The target is Group-specific protein.

Target sequence: MEEIMFDPTAFDNLKVIVEGAVYDFDLHGDILVTDRKDMMDLASLSRIYHISFQLTEPFEPLVEATFSLSVDAKNLSGEILEVPQFTPGCEMKLAFSFPLEQPEVKCEEIETLMRSIWGKERMIMQKVSYEYNKQAISYHNKVEVLFQKAITEDHVDDLIAVISHMIETVRTIQHFLQK

Starting minibinder sequence: MSEEEKRRRREKVIKYFDYRMPSLEAALKSNGLPELYEEIKKKMDELNPEEFEKYAEEVKKILREKVGMSKKLAKRIKKFLIRLHELYKEAQES

In silico complex, binder last:
């Protein structure tokens, strides 16, 4: 029979709720949304949603937080067991971007800080960059927090809590940068 | 609230609504319910807050029964709709 139907609801449903939580904080004046992207890669049949924000008080030092939710063809194609599955898992990733002095000294401290906030066994990656042709070199750090579990509709309350926790993480990073 | 603060609030509310309606549409289409999205748009305009809250409960039931949506997520969609309607009505006020 010809009908195996993919039902791709988890990504869009979770996006609606997370986006709502973020914009509620923006509407109340706690944060300012700085970027929003919903992207599809037609070559890989993958989809990524990003939403970025920063705090309004205190505004500096500037730390931009990004929530990402993604799904790709491997998750979409899923395995057909004796019972069909229509709810593929999503991948969640968090990022925090900020200017950084002395990255060779500070990155280890930042990794320790992020593990204290998000868990000792959490995978933390840092990407330090600078503009080659600038007269004065200033570094930027992008800290990524990677989650190893697929996110499903049952995690919706957890995702809402993640947004609040990201806001507190920005405050913690701001405090660290002012030392 | 000053008149400048009222204007800025209204602009944020309109932007919030305009950004959220496409997300709702995408979600309902993914759930196989594009006609429900069109109905919600109509009810958003027609109903007062008390009436819309009752309607949002009916939408929650539809999502649970026809889509098999989890109780947690359907409850969150209901709250989202009520919030969205509040902002819709706020944006209509001059």
């Amino acid at each position: 029979m010809e009908e195996i139907m993919f039902d791709p609801t988890a990504f869009d449903n979770l996006k609606v709720i997370v986006e709502g939580a973020v914009y509620d904080f923006d509407l109340h004046g706690d944060i300012l949304v700085t970027d929003r992207k919903d992207m599809m890669d037609l070559a890989s049949l993958s989809r990524i949603y990003h939403i970025s924000f920063q705090l309004t008080e205190p505004f500096e030092p500037l730390v931009e937080a990004t929530f990402s939710l993604s799904v790709d063809a491997k998750n979409l194609s899923g395995e057909i067991l004796e019972v069909p599955q229509f709810t593929p898992g999503c991948e969640m990733k968090l990022a925090f971007s900020f200017p950084l002095e002395q990255p060779e000294v500070k990155c280890e401290e930042i990794e320790t800080l992020m593990r204290s906030i998000w868990g000792k066994e959490r995978m933390i990656m840092q990407k330090v960059s600078y503009e080659y042709n600038k007269q004065a070199i200033s570094y930027h750090n992008k800290v990524e927090v990677l989650f190893q579990k697929a996110i499903t509709e049952d995690h919706v309350d957890d995702l809402i809590a993640v947004i609040s926790h990201m806001i507190e993480t920005v405050r913690t990073i701001q405090h660290f940068l002012q030392k | 609230m000053s008149e400048e603060e009222k204007r800025r609030r209204r602009e944020k509310v309109i932007k919030y609504f305009d950004y959220r309606m496409p997300s709702l549409e995408a979600a309902l289409k993914s759930n196989g319910l594009p006609e429900l999205y069109e109905e919600i748009k109509k009810k958003m305009d027609e109903l007062n807050p008390e009436e819309f809250e009752k309607y949002a409960e009916e939408v929650k039931k539809i999502l649970r029964e026809k889509v098999g949506m989890s109780k947690k997520l359907a409850k969150r969609i209901k709250k989202f709709l009520i919030r969205l309607h509040e902002l819709y009505k706020e944006a209509q006020e001059s």

All structures and binding outcomes here are computed predictions, not laboratory measurements.

What happens if we change the binder's Arg20 to Phe, where helix 1 rests against the target's Gly20? Predicted binding is essentially unchanged, so the starting design remains the parent sequence, the one we build on. The ring reaches the target's Tyr23 as well as Gly20, but a neighboring backbone hydrogen bond to target Arg36 disappears, perhaps offsetting the added contact.

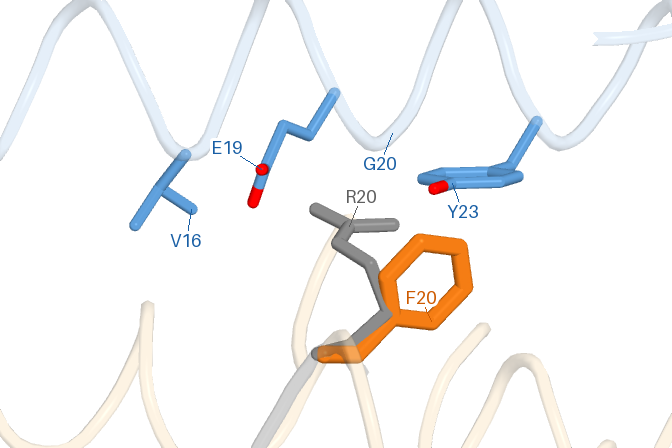
Arg20 to Phe beside target Gly20 and Tyr23, with the old side chain gray, the new one orange and target residues blue. The close-ups each come from a single predicted structure, whose polar contacts are dashed; the description keeps to bonds found in a majority of the models.

What about Ile77 to Phe in helix 4, where the isoleucine touches the target's Ile17? This is predicted to strengthen binding, and Phe77 enters the parent sequence. The ring spans target Asn13, Val16 and Ile17, so the gain probably comes from covering more of this largely nonpolar patch.

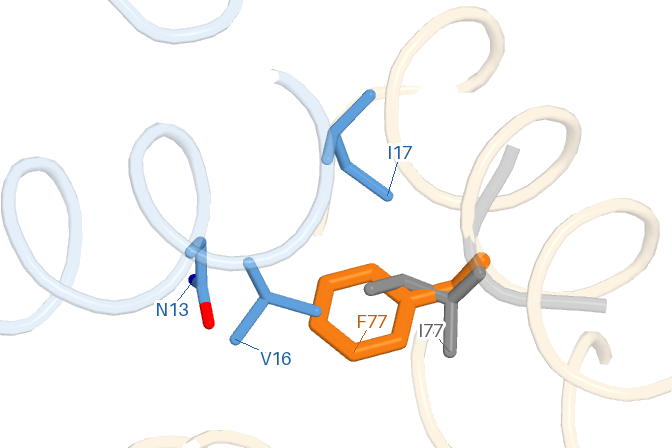
Ile77 to Phe beside target Asn13, Val16 and Ile17.

The binder's Asn31, in helix 1, hydrogen-bonds to the target's Asn13. What does Asn31 to Ala do? It brings a large predicted loss, and we keep Asn31. Alanine makes no such bond and only grazes target Thr9; a lone methyl group may be too small to fill this spot.

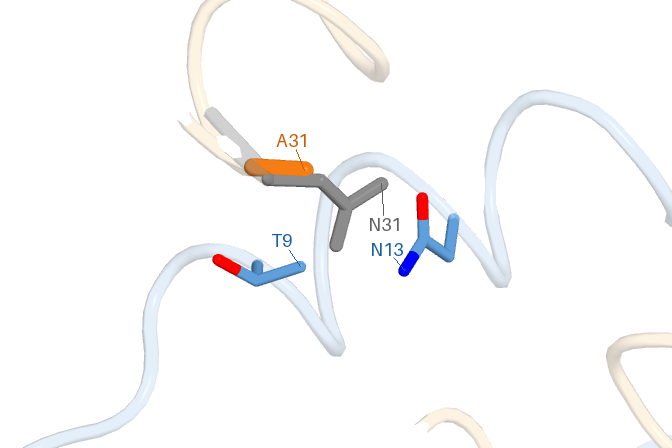
Asn31 to Ala near target Thr9 and Asn13.

In helix 4, the binder's Arg76 lies across target Ile17, Val156 and Ile160 and forms a salt bridge with Asp157. How does Arg76 to Lys fare? It is predicted to weaken binding and is dropped. Lysine keeps the charge and all those partners, so the local contacts do not explain the loss.

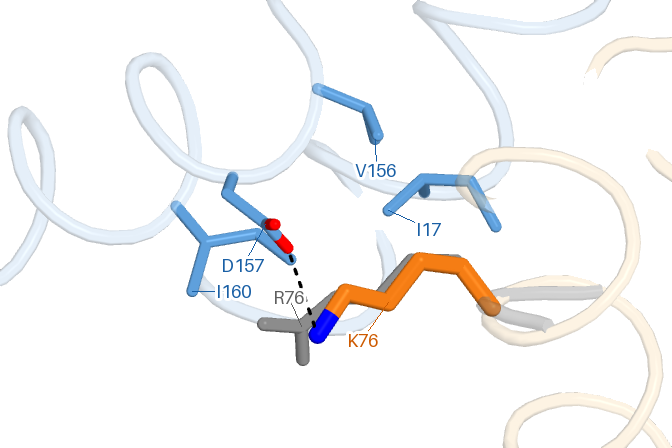
Arg76 to Lys among target Ile17, Val156, Asp157 and Ile160.

What follows from Tyr19 to His in helix 1, where the tyrosine leans on the target's Tyr23 and Arg36? The substitution is predicted to stabilize the complex and is carried forward. Histidine retains both contacts, hydrogen-bonds to Tyr23 and makes a backbone hydrogen bond to Arg36. Its smaller, polar ring probably fits these partners better.

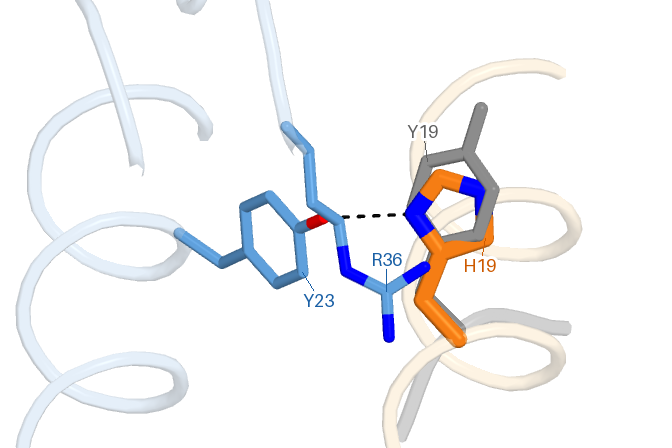
Tyr19 to His beside target Tyr23 and Arg36.

A turn away, the binder's Tyr16 touches target Tyr23, Asp26 and Leu27 and hydrogen-bonds to Asp26. What would you expect from Tyr16 to Phe? The result is a predicted loss, so Tyr16 stays. Phenylalanine sits against target Tyr23 and Asp24, and nearby contacts rearrange. The missing hydroxyl likely anchors the tyrosine ring at Asp26.

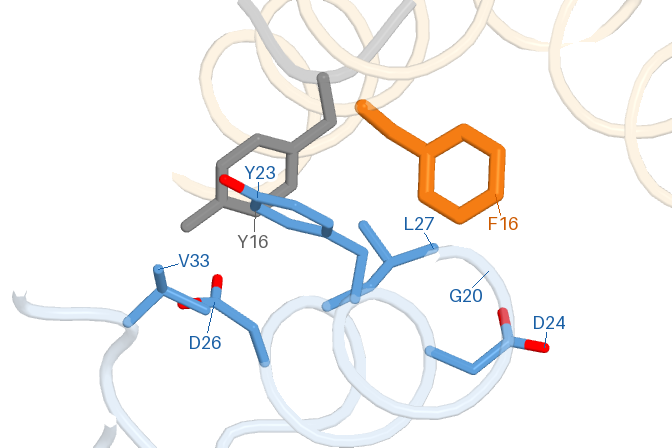
Tyr16 to Phe near target Tyr23, Asp24, Asp26 and Leu27.

And Val13 to Ala, at a helix 1 position that only brushes the target's Leu27? This design is predicted to destabilize the complex and is set aside. Alanine brushes Leu27 too, leaving no clear explanation in the contacts.

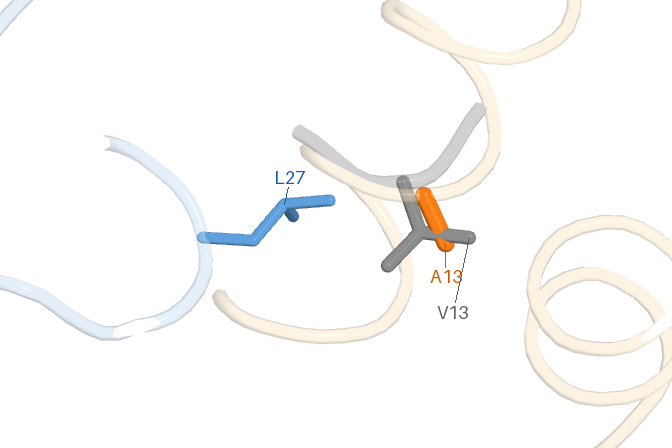
Val13 to Ala near target Leu27.

Pro22 in binder helix 1 has no lasting target contact, while Leu73 in helix 4 meets target Asn13, Glu153 and Val156. What if we combine Pro22 to Glu with Leu73 to Met? The pair gives a predicted gain, and both join the parent sequence. Glu22 forms a salt bridge with target Arg36, and Met73 adds target Leu14 to leucine's contacts. Charge pairing, longer reach or removing a proline from a helix could each help; this design cannot separate them.

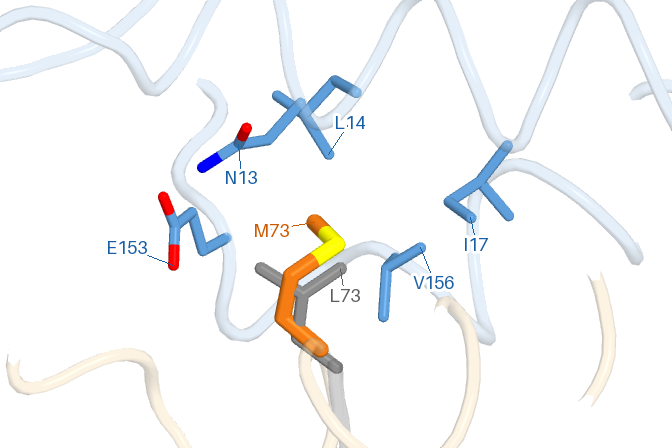
Leu73 to Met among target Asn13, Leu14, Glu153 and Val156.

The binder's Arg20 now touches target Gly20 and Tyr23 and pairs with Asp24, while its Glu22 pairs with target Arg36. What do Arg20 to Ile and Glu22 to Tyr do together? They are predicted to weaken binding sharply, and neither is kept. Ile20 touches only Tyr23, and Tyr22 finds no stable partner. Losing both salt bridges may be responsible, though we cannot blame either substitution alone.

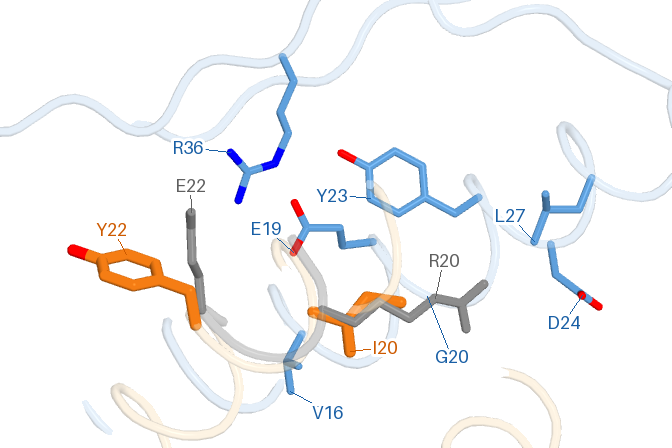
Arg20 to Ile and Glu22 to Tyr near target Gly20, Tyr23, Asp24 and Arg36.

How about Ala27 to Leu, where helix 1 sits against the target's Asp12? The predicted loss is large, so Ala27 remains. Leucine contacts target Asn13 and Val16 instead, and the binder's Ser30 loses its hold on target Thr9 and its hydrogen bond to Asp12. The added bulk probably disturbs a close fit between the helices.

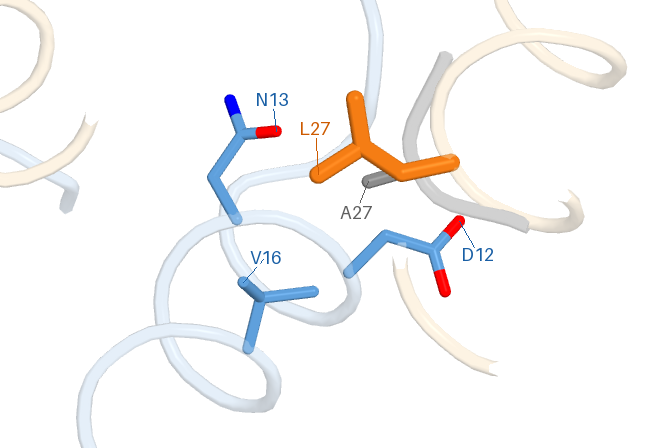
Ala27 to Leu beside target Asp12, Asn13 and Val16.

What if Glu22 to Asp shortens the binder's partner for target Arg36, while Leu47 to Gly alters a binder loop with no regular target contact? Predicted binding holds level, and the parent sequence stands. Neither new residue engages the target consistently, suggesting that this salt bridge is dispensable here.

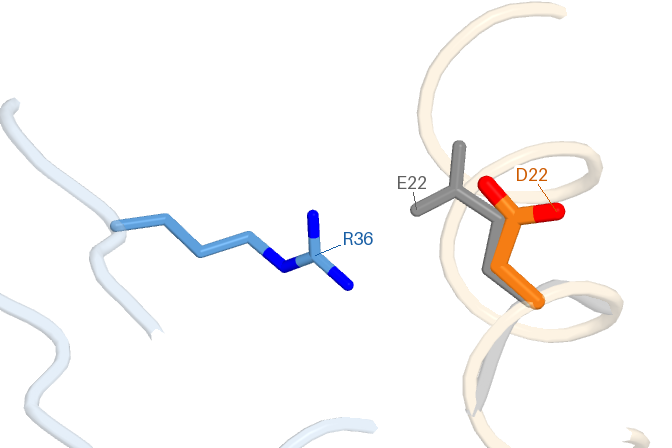
Glu22 to Asp near target Arg36.

The binder's Met73 touches target Asn13, Leu14, Glu153 and Val156, and its Arg76 meets target Ile17, Val156, Asp157 and Ile160. What comes of Met73 to Leu with Arg76 to Ala? There is little predicted change, and neither is adopted. Leu73 gives up Leu14, and Ala76 retains only Ile17, so the lost contacts, salt bridge included, seem to contribute little overall.

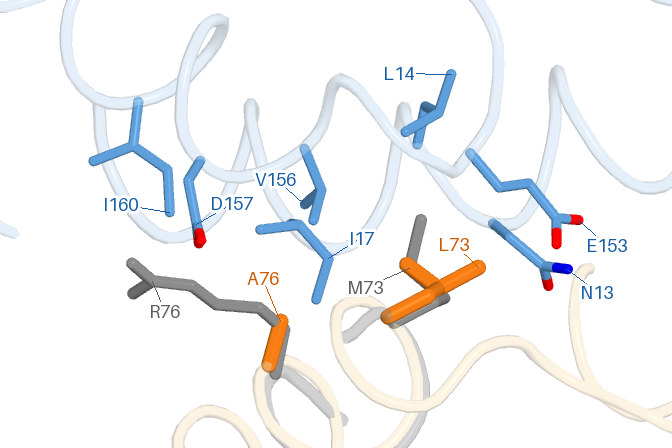
Met73 to Leu and Arg76 to Ala near target Leu14, Ile17, Val156 and Asp157.

Back at the binder's glancing contact with target Leu27, what does Val13 to Phe do? The complex is predicted to be about as stable, and Val13 stays. Even the large ring only skims Leu27, while the binder's Arg9 and Leu87 lose their contacts with it. Extra size apparently buys no useful packing.

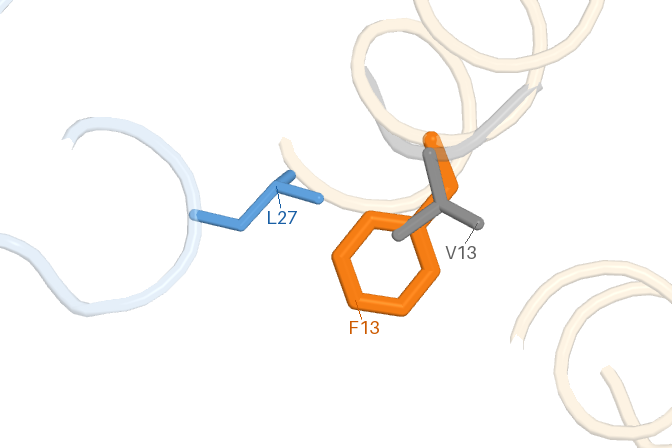
Val13 to Phe near target Leu27.

Consider Asn31 to Gln, at the hydrogen bond to target Asn13, together with Arg76 to Tyr, at the salt bridge to target Asp157. Where does this design land? It roughly matches the parent sequence in predicted binding and does not replace it. Gln31 keeps the hydrogen bond and touches target Thr9; Tyr76 covers arginine's nonpolar partners and hydrogen-bonds to Asp157. Each plausibly does a similar job to the residue it replaces.

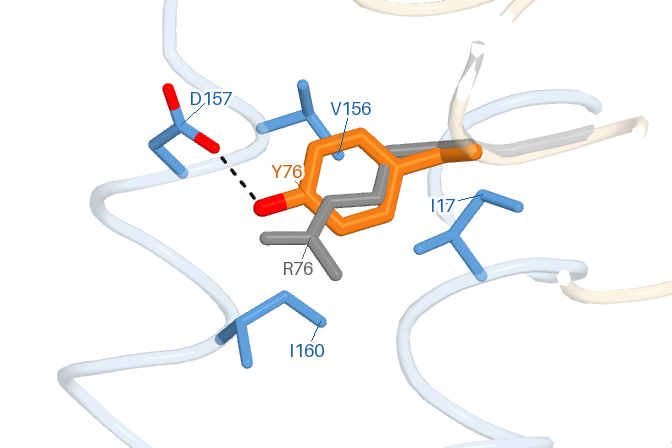
Arg76 to Tyr among target Ile17, Val156, Asp157 and Ile160.

Ser30 in binder helix 1 nestles against target Thr9 and Asp12, hydrogen-bonding to the latter. What is the effect of Ser30 to Asn? The prediction is neutral, and we retain serine. Asparagine loses the close packing but preserves the hydrogen bond, which may be enough.

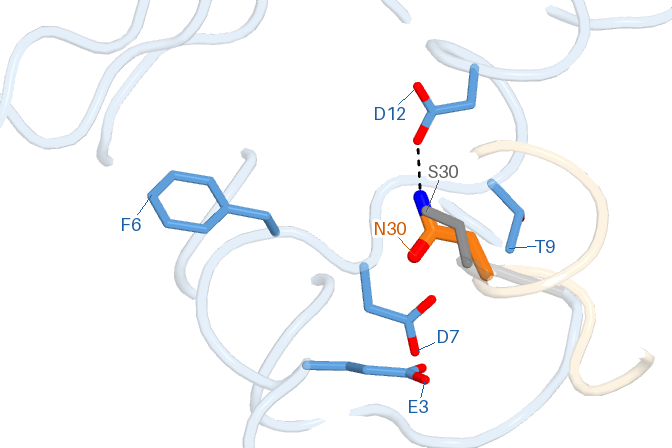
Ser30 to Asn near target Thr9 and Asp12.

What does Met73 to Leu do alone, where methionine lies among target Asn13, Leu14, Glu153 and Val156? Predicted binding hardly moves, and Met73 is retained. Leucine keeps all but Leu14, so reaching that residue is unlikely by itself to explain the earlier gain from Glu22 and Met73.

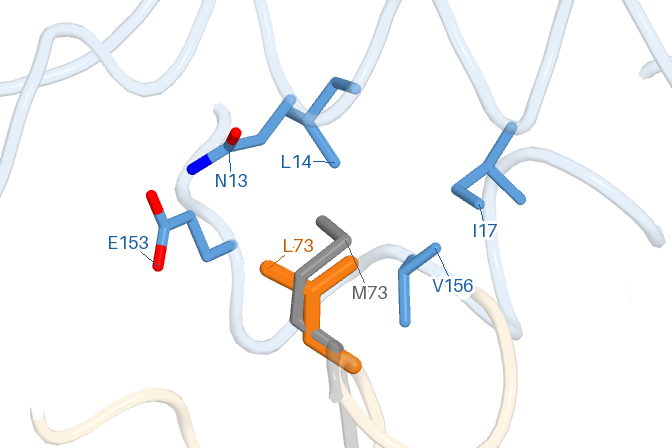
Met73 to Leu among target Asn13, Leu14, Glu153 and Val156.

And Arg76 to Ala alone, trimming the side chain that spans target Ile17, Val156, Asp157 and Ile160? No appreciable gain or loss is predicted, so the parent sequence is unchanged. Alanine touches only Ile17. Arginine's contacts may just repay the cost of ordering a long, charged side chain, although lysine's poorer result remains unexplained.

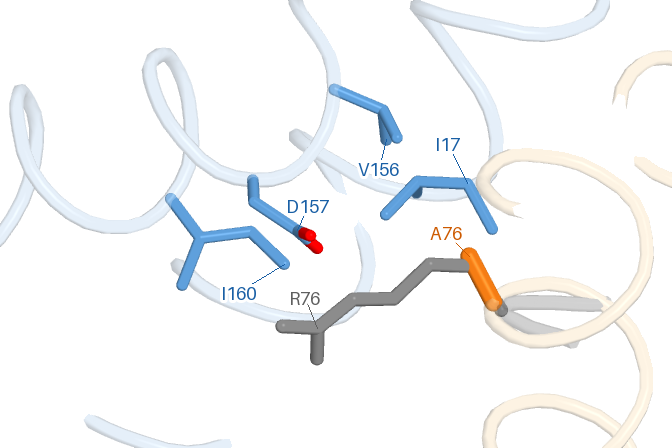
Arg76 to Ala among target Ile17, Val156, Asp157 and Ile160.

What happens when Glu22 to Ala and Asn31 to Met replace the binder's polar partners for target Arg36 and Asn13? Binding is predicted to stay about the same, and neither substitution is taken up. Ala22 has no persistent contact, and Met31 lightly touches target Thr9 and Asn13 without a hydrogen bond. Since alanine at 31 is costly while designs with glutamine or methionine hold level, size may matter more there than hydrogen bonding.

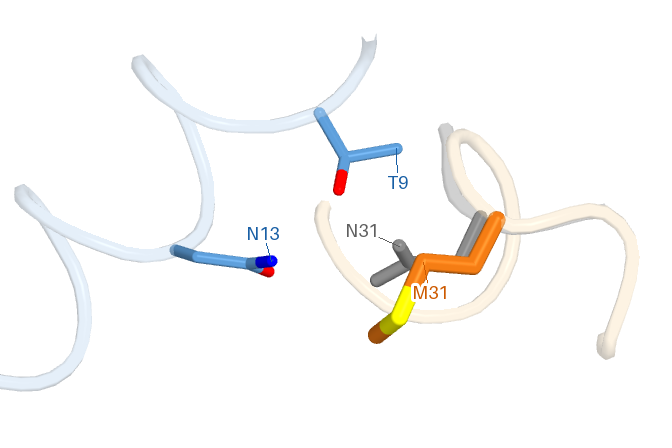
Asn31 to Met near target Thr9 and Asn13.

The best design overall carries Tyr19 to His, Pro22 to Glu, Leu73 to Met and Ile77 to Phe. It shows a large predicted gain over the start, and its interface is modelled with confidence.

Final sequence: MSEEEKRRRREKVIKYFDHRMESLEAALKSNGLPELYEEIKKKMDELNPEEFEKYAEEVKKILREKVGMSKKMAKRFKKFLIRLHELYKEAQES

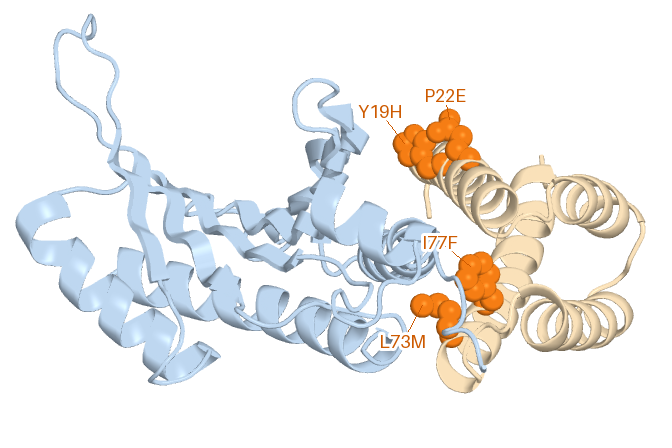
The final complex, with the target pale blue, the binder pale orange and side chains that differ from the start as orange spheres.

So what does this target want from a binder? The predictions favor an interface carried by helices 1 and 4. They favor phenylalanine at binder position 77 against target Asn13 and Val16, histidine at 19 for hydrogen bonds with target Tyr23 and Arg36, and tyrosine at 16 with its hydroxyl on target Asp26. Binder position 27 appears to need a small side chain, while 31 and 13 need more than alanine.

Glu22 and Met73 give a predicted gain together, yet neither appears essential. Other binder positions also allow some choice: serine or asparagine at 30, both bonding to target Asp12, and arginine, alanine or, alongside Gln31, tyrosine at 76. In the binder, the predictions argue against lysine at 76, phenylalanine at 16 and alanine at 13, and most strongly against leucine at 27, alanine at 31, and Ile20 combined with Tyr22.